# Mutating a minibinder against endoribonuclease YbeY

This site on YbeY, an endoribonuclease from Bacillota, poses a mixed chemical problem. A strand edge offers backbone hydrogen bonds, the methionine, leucine and aromatic side chains beside it need a nonpolar cover, and charged residues lie around the rim. A binder has to accommodate all three in one pose.

Target sequence: MRILCSSEKAVENQLMKTFEEAACLCLEKEGLDPQRAEISLSFVSKEEIHRLNRMYRNVDRHTDVLSFPLIEDFNEVNDDEEMLLGDVVICREQAREQAKEYGHSEEREVVYLFVHSVLHLLGYDHMEQEEKQEMRDREEEVMAQLGLERE

Starting binder: GILKIEEAELYIRLKKKKYDDEKGTTAIFEADFKGKIVEAEFKEIEPGVLLTKIEGEELLSPSEKRELLRVLRDNIFEIIEFLWNNDDDNQ

The two are predicted to dock like this:
């Protein structure tokens, strides 16, 4: 698993290791080979993520994560091809605020947002009630395996 | 207009936008990559934008397709900004 990280501030080595583990777990649960996968990860300011979200959704609301998937159908990926999954955009400042509100550690919140976004890169959607539950179940399964579950 | 990402020899031209109340905006664009022209589509999703298809990709070798995808990924913010802030050429 390769994660190409772009950030103005240094990112802790342990957090990057946790992201790599999280992404590997997500891919393995889908029967995909993490050794052939690559994710671009960007940490951005509140102003930047708000601008990006407003620009294309026509909704003036804050958010803490955006996903830009490059693969729509994984059945069309050859077994020997590199999987360029796409870009994950996270606002750590917004995640920190949400962590305080929910009573979670900042680490748990940021890792949760990353897992959530990776599942979107893998084609999970939460438009329907049944799909929302499947996605939440997979998110909690991955977080538990990372030792970052609630309580 | 044309978005020029000259260091990657990539030129982007918006062809059409489609709007769906439930699904959001889809932007269809031409990508001129190193002189080879393909048509691609970015579709709004929640949360983000998905690359849904590339027509004409048979003109690209497998390595050229991967390179194009890396260039699109590496410039995604600028490309999305261009596509969403401009009007269709077919008005």
């Amino acid at each position: 698993m390769r994660i190409l990280c772009s950030s103005e501030k240094a990112v802790e080595n342990q957090l990057m290791k946790t992201f790599e583990e999280a992404a590997c777990l997500c891919l393995e649960k889908e029967g995909l080979d993490p050794q052939r996968a690559e994710i671009s990860l960007s940490f951005v300011s509140k102003e930047e993520i708000h601008r990006l979200n407003r620009m294309y959704r026509n909704v003036d609301r804050h958010t803490d994560v955006l996903s830009f998937p490059l693969i729509e159908d994984f059945n069309e990926v050859n077994d020997d091809e590199e999987m360029l999954l796409g870009d994950v955009v996270i606002c750590r400042e917004q995640a920190r605020e949400q962590a305080k509100e929910y009573g979670h550690s900042e680490e748990r919140e940021v890792v949760y947002l990353f897992v959530h976004s990776v599942l979107h890169l893998l084609g999970y959607d939460h438009m329907e009630q049944e799909e929302k539950q499947e996605m939440r179940d997979r998110e909690e399964e991955v977080m538990a395996q990372l030792g970052l579950e609630r309580e | 207009g044309i978005l020029k990402i000259e260091e990657a020899e990539l030129y982007i031209r918006l062809k059409k936008k489609k709007y769906d109340d439930e699904k959001g905006t889809t932007a269809i664009f031409e990508a001129d990559f190193k002189g080879k022209i393909v048509e691609a589509e970015f579709k709004e999703i929640e949360p983000g934008v998905l690359l849904t298809k590339i027509e004409g990709e048979e003109l690209l070798s497998p390595s050229e397709k991967r390179e194009l995808l890396r260039v699109l990924r590496d410039n995604i913010f600028e490309i999305i900004e261009f596509l969403w802030n401009n009007d269709d050429d077919n008005q």

All structures and outcomes here come from calculation, with none measured at the bench.

The starting binder pairs V49 and L51 with the backbone of target S67 and P69. Its helix lays I76, F77, I80 and W84 across target L52, M55, Y56 and F68. Every mutation is in the binder, and each mutant is compared with the working design, the best up to that point.

## G48F/L69Y

G48, in a loop, and L69, on the helix, only graze the target: the first at Y56, L66 and S67, the second at L70 and L84. The mutant comes out far behind in the prediction, with no reliable pose. Either new ring could crowd the interface.

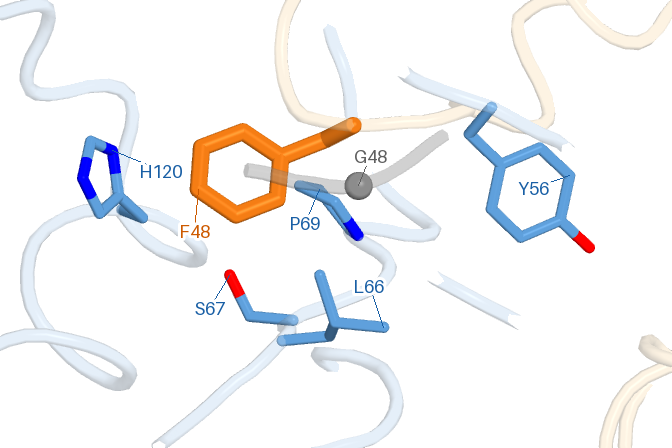
G48F near target Y56, L66 and S67, with the old side chain gray, the new one orange and target residues blue. The close-ups each come from a single predicted structure, whose polar contacts are dashed; the text goes by what most predictions agree on, which may be fewer bonds.

## L51I

L51 bonds to the backbone of target P69 and rests against target L70. Isoleucine comes out behind in the prediction, and its placement is uncertain. Branching next to the backbone may fit the paired strands less well.

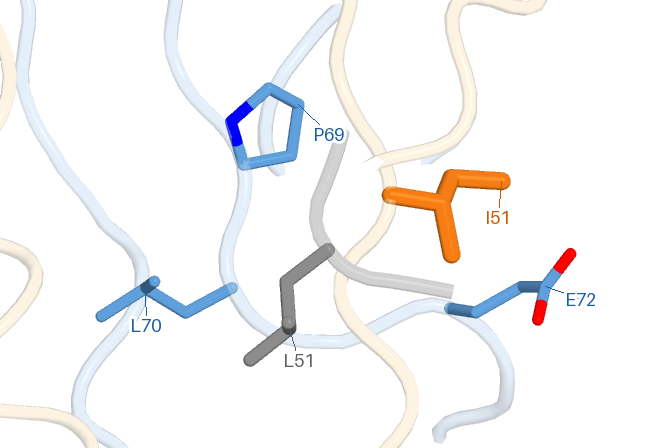
L51I laid onto the earlier pose, beside target P69, L70 and E72.

## W84H

W84 lies on target M55 and Y56. The prediction puts histidine far ahead, and this becomes the working design.

H84 keeps only the M55 contact. Elsewhere, binder Y19 reaches target N58 and binder E46 meets target D125, while binder I45 leaves target P69. The strand pairing also shifts, with binder T52 now bonding to P69. The smaller ring may let the whole binder settle differently.

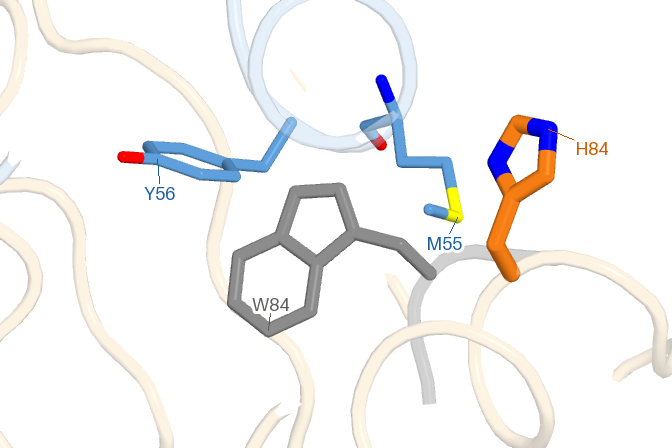
W84H beside target M55 and Y56.

## E22K/R66Q

E22 has no lasting target contact, while R66 forms a salt bridge with target E81. Together the mutations come out far behind in the prediction. K22 stays clear of the target. Q66 touches target E81 and E82 and bonds to the E82 backbone, but the charge pair is gone, as is the contact from binder Y19 to target N58. Either loss could matter.

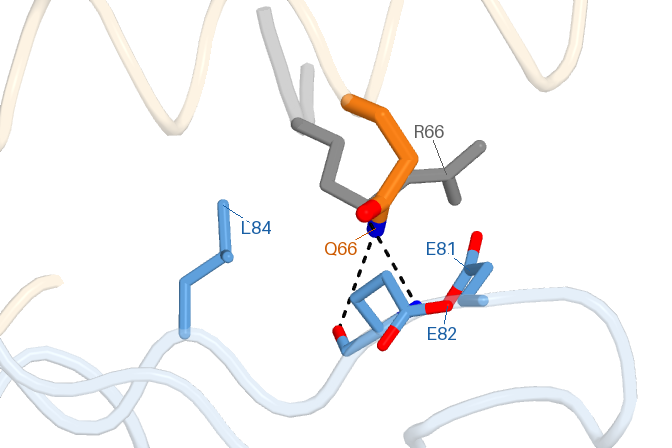
R66Q beside target E81, E82 and L84.

## Y19K/E44W

Y19 hydrogen-bonds to target N58, and E44 lies against target Y56 and R57, pairing with the arginine's charge. This mutant falls far behind in the prediction and finds no dependable pose. Removing an acid and adding a lysine near R57 may be unfavorable, though the two effects cannot be separated.

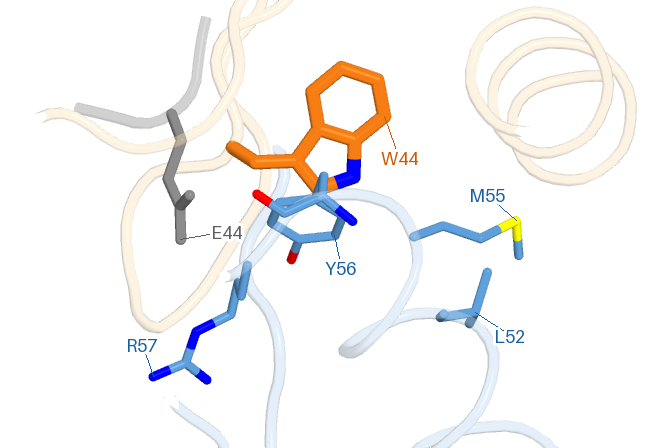
E44W laid onto the earlier pose, near target M55, Y56 and R57.

## E22K/I80L

E22K returns at its noncontacting loop position, now with a change to I80, which sits on target M55 and F68. In the prediction, the pair comes out far behind. L80 keeps F68 but trades M55 for Y56, and binder Y19 and E46 lose target N58 and D125. Leucine's shape may reseat the helix, although K22 could contribute.

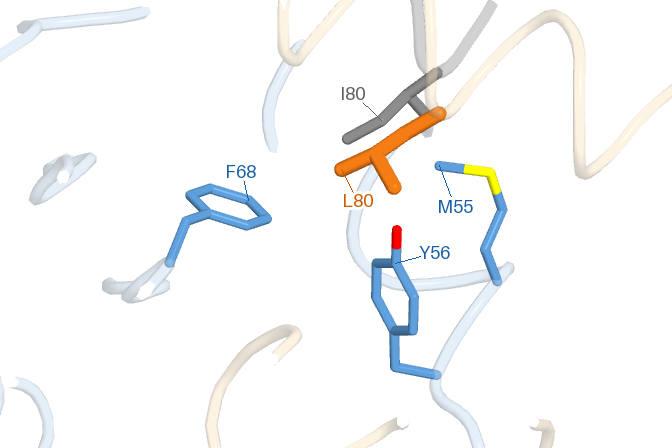
I80L among target M55, Y56 and F68.

## R70Y

R70 lies against target L84. Tyrosine ends up far behind in the prediction, without a trustworthy pose. A rigid, neutral ring may be a poor substitute for a flexible cation near target E38.

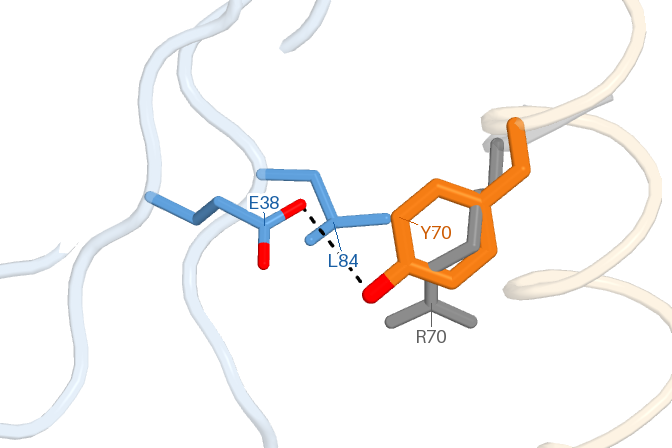
R70Y near target E38 and L84.

## I45T

I45, on a strand, only brushes target M127. The threonine mutant comes out far behind in the prediction and cannot be placed reliably. So light a contact does not explain this; isoleucine may instead support the binder's own sheet.

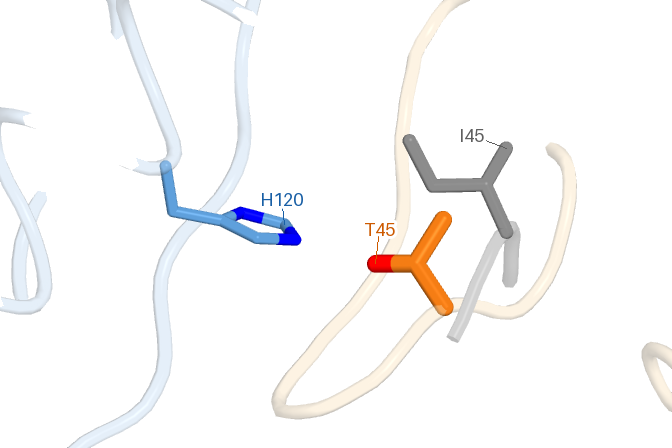
I45T near target H120.

## I80L/L83M

I80 covers target M55 and F68, whereas its helix neighbor L83 has no consistent partner on the target. The prediction leaves this combination far behind, with no settled pose. I80L is again a suspect, but methionine might also disturb packing within the binder.

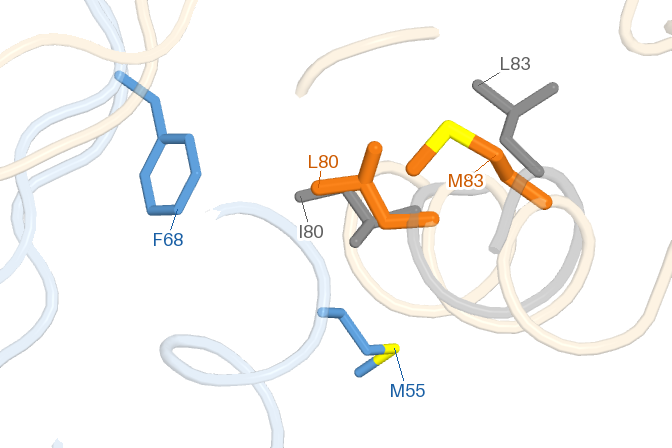
I80L/L83M laid onto the earlier pose, beside target M55 and F68.

## E44I/G48R

E44 makes the salt bridge to target R57, and G48 now bonds to the backbone of target S67. Changing both comes out far behind in the prediction, and the pose is unresolved. Isoleucine cannot pair with a charge, and the loop may have no room for arginine, as suspected for phenylalanine. Neither change is isolated.

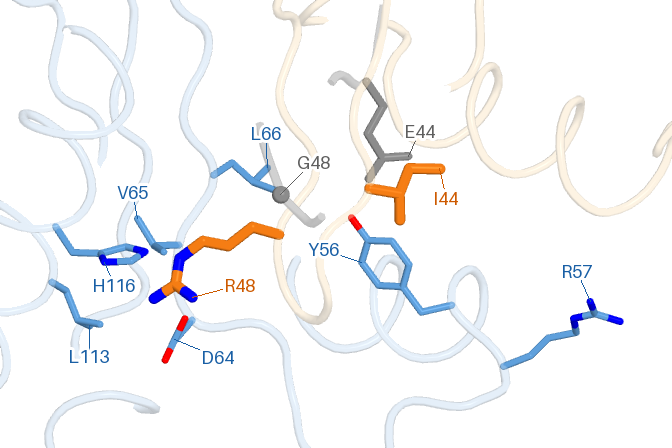
E44I/G48R near target Y56, R57, L66 and H116.

## V49Q/E81Y

V49 nestles against target S67, P69 and H120. Binder E81 pairs with target R51 and touches target M55. This mutant lands far behind in the prediction, lacking a credible pose. A polar amide in valine's place and the removal of the acid are both plausible causes.

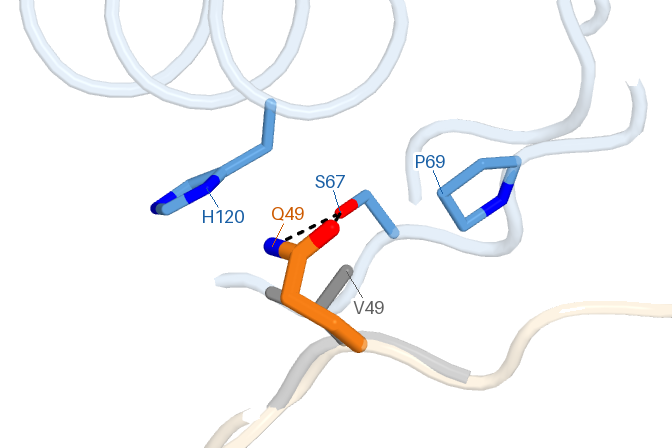
V49Q beside target S67, P69 and H120.

## I80L

Here I80, on target M55 and F68, is changed alone. Leucine comes out far behind in the prediction. It again trades M55 for Y56, and binder P47 bonds to target S67 as it did at the start. The leucine is therefore sufficient for a setback, probably because its branching favors a different seating of the binder.

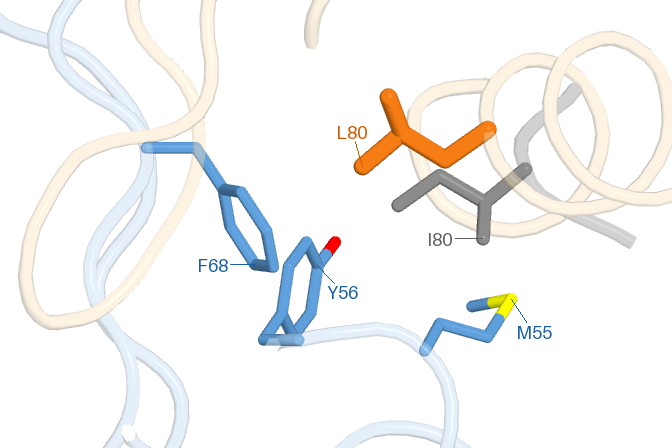
I80L alone, with target M55, Y56 and F68.

## R66Q

This mutation by itself removes the arginine that pairs with target E81. The result is far behind in the prediction. Q66 only skims target E81, E82 and L84. Binder D21 and E44 gain hydrogen bonds with target R57, while binder Y19 and E46 lose target N58 and D125. In this background, the salt bridge may help hold the orientation.

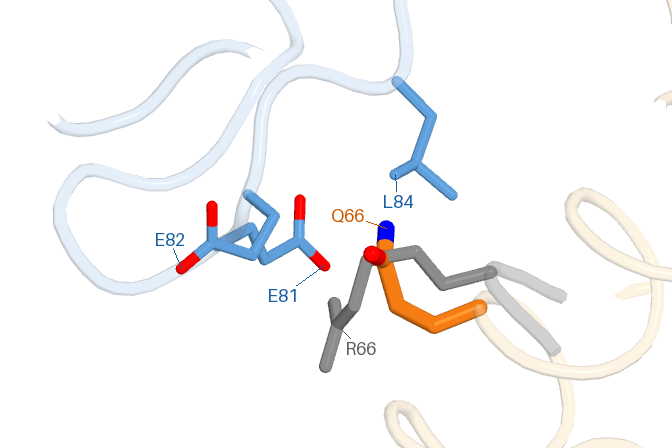
R66Q alone, near target E81, E82 and L84.

## E6P

E6 sits in a loop with no persistent target contact. Proline comes out far behind in the prediction, and no clear pose emerges. The contacts offer no explanation, though proline's restricted backbone could strain the fold.

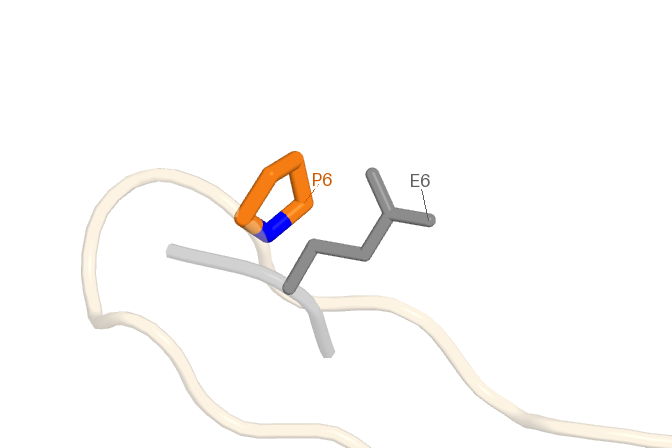
E6P, with no target residue close enough to draw.

## T52A/R66Q

T52 bonds to the backbone of target P69 and leans on target L70, while R66 pairs with target E81. The double mutant comes out ahead in the prediction, and both mutations enter the working design.

A52 keeps the backbone bond but gives up L70, and Q66 again barely reaches the target. Binder I80 gains target L52 and Y56. Since R66Q alone fell far behind, T52A makes the difference in this pair, perhaps by letting the binder settle closer. The salt bridge is evidently dispensable here, but alanine is untested alongside R66.

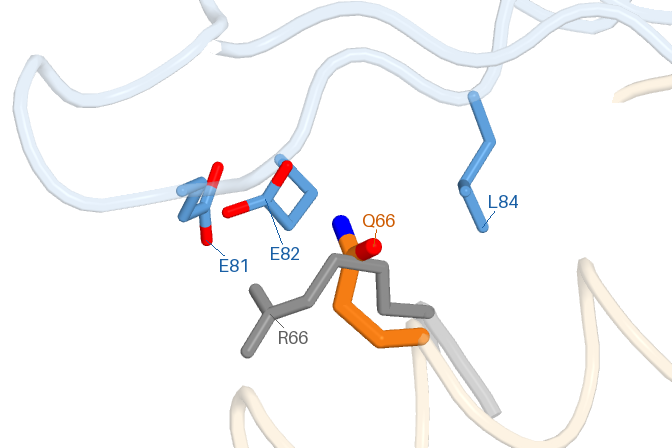
R66Q in the double mutant, near target E81, E82 and L84.

## D21E/L51R

D21 makes no regular target contact, and L51 now rests on target P69 and E72. The mutant comes out behind in the prediction. E21 remains unengaged, while R51 keeps both contacts and adds a salt bridge to E72. Binder K53 already pairs with that acid, so another cation may add little. Together with L51I, this suggests that leucine's shape suits the position, although D21E could share the blame.

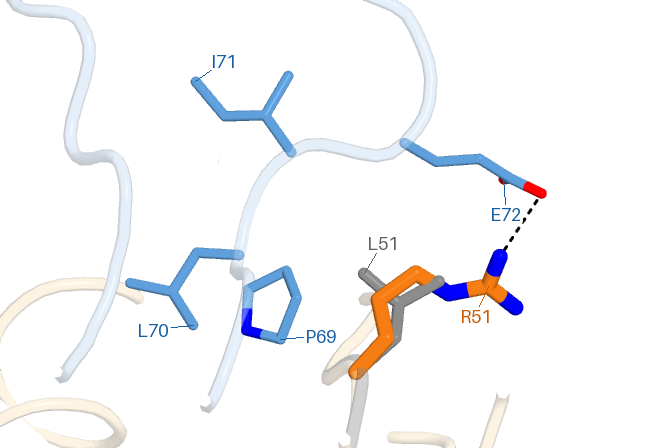
L51R beside target P69, L70 and E72.

## Y19S/E46R

Y19 touches target N58. E46 lies against target D125, H126 and M127, hydrogen-bonding to H126 despite the like charge on D125. The prediction places this mutant far behind. R46 forms a salt bridge with D125 but loses H126, and S19 no longer holds N58. Those losses may outweigh the better charge match.

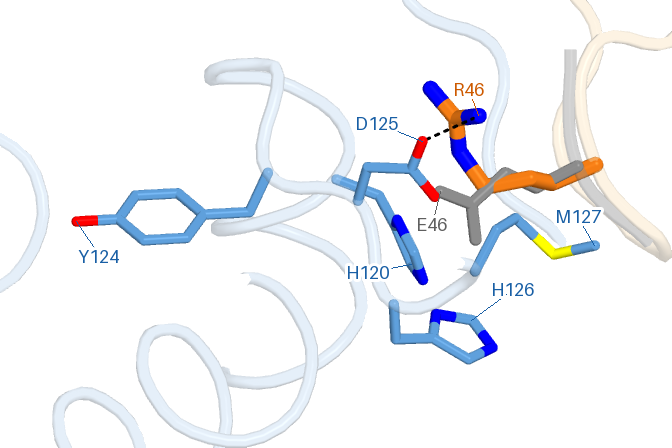
E46R beside target D125, H126 and M127.

## The resulting design

The best design carries T52A/R66Q/W84H. It comes out far ahead of the start in the prediction, with a confidently modelled interface.

Its sequence: GILKIEEAELYIRLKKKKYDDEKGTTAIFEADFKGKIVEAEFKEIEPGVLLAKIEGEELLSPSEKQELLRVLRDNIFEIIEFLHNNDDDNQ

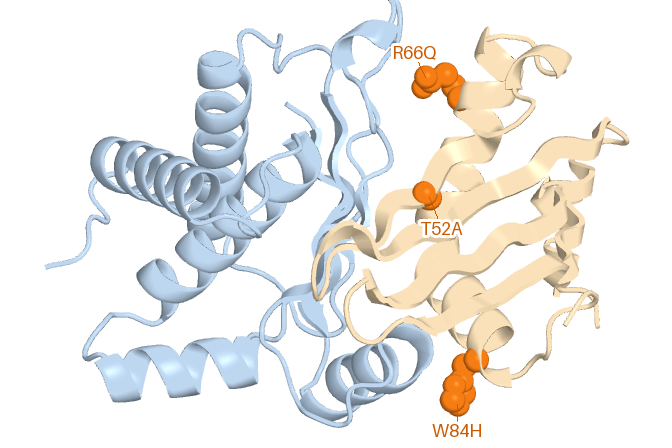
The final complex, with the target pale blue, the binder pale orange and the changed side chains as orange spheres.

## What this target wants

The predictions favor a strand paired with the backbone of target S67 and P69, through binder G48, L50 and A52. Position 49 holds a compact nonpolar side chain, position 51 does best as leucine, and a small residue suits position 52, at least alongside Q66.

On the helix, they favor a nonpolar cover from binder I76, F77 and I80 over target L52, M55, Y56 and F68. Position 80 prefers isoleucine to leucine, and position 84 prefers histidine to tryptophan beside target M55.

At the rim, the favored design pairs binder E44, K53 and R73 with target R57, E72 and E38, and keeps binder Y19 and E46 on target N58 and H126. The predictions argue against tyrosine at binder position 70, threonine at 45, proline at 6 and, less certainly, bulk at 48. They also discourage adding a salt bridge at the expense of existing contacts.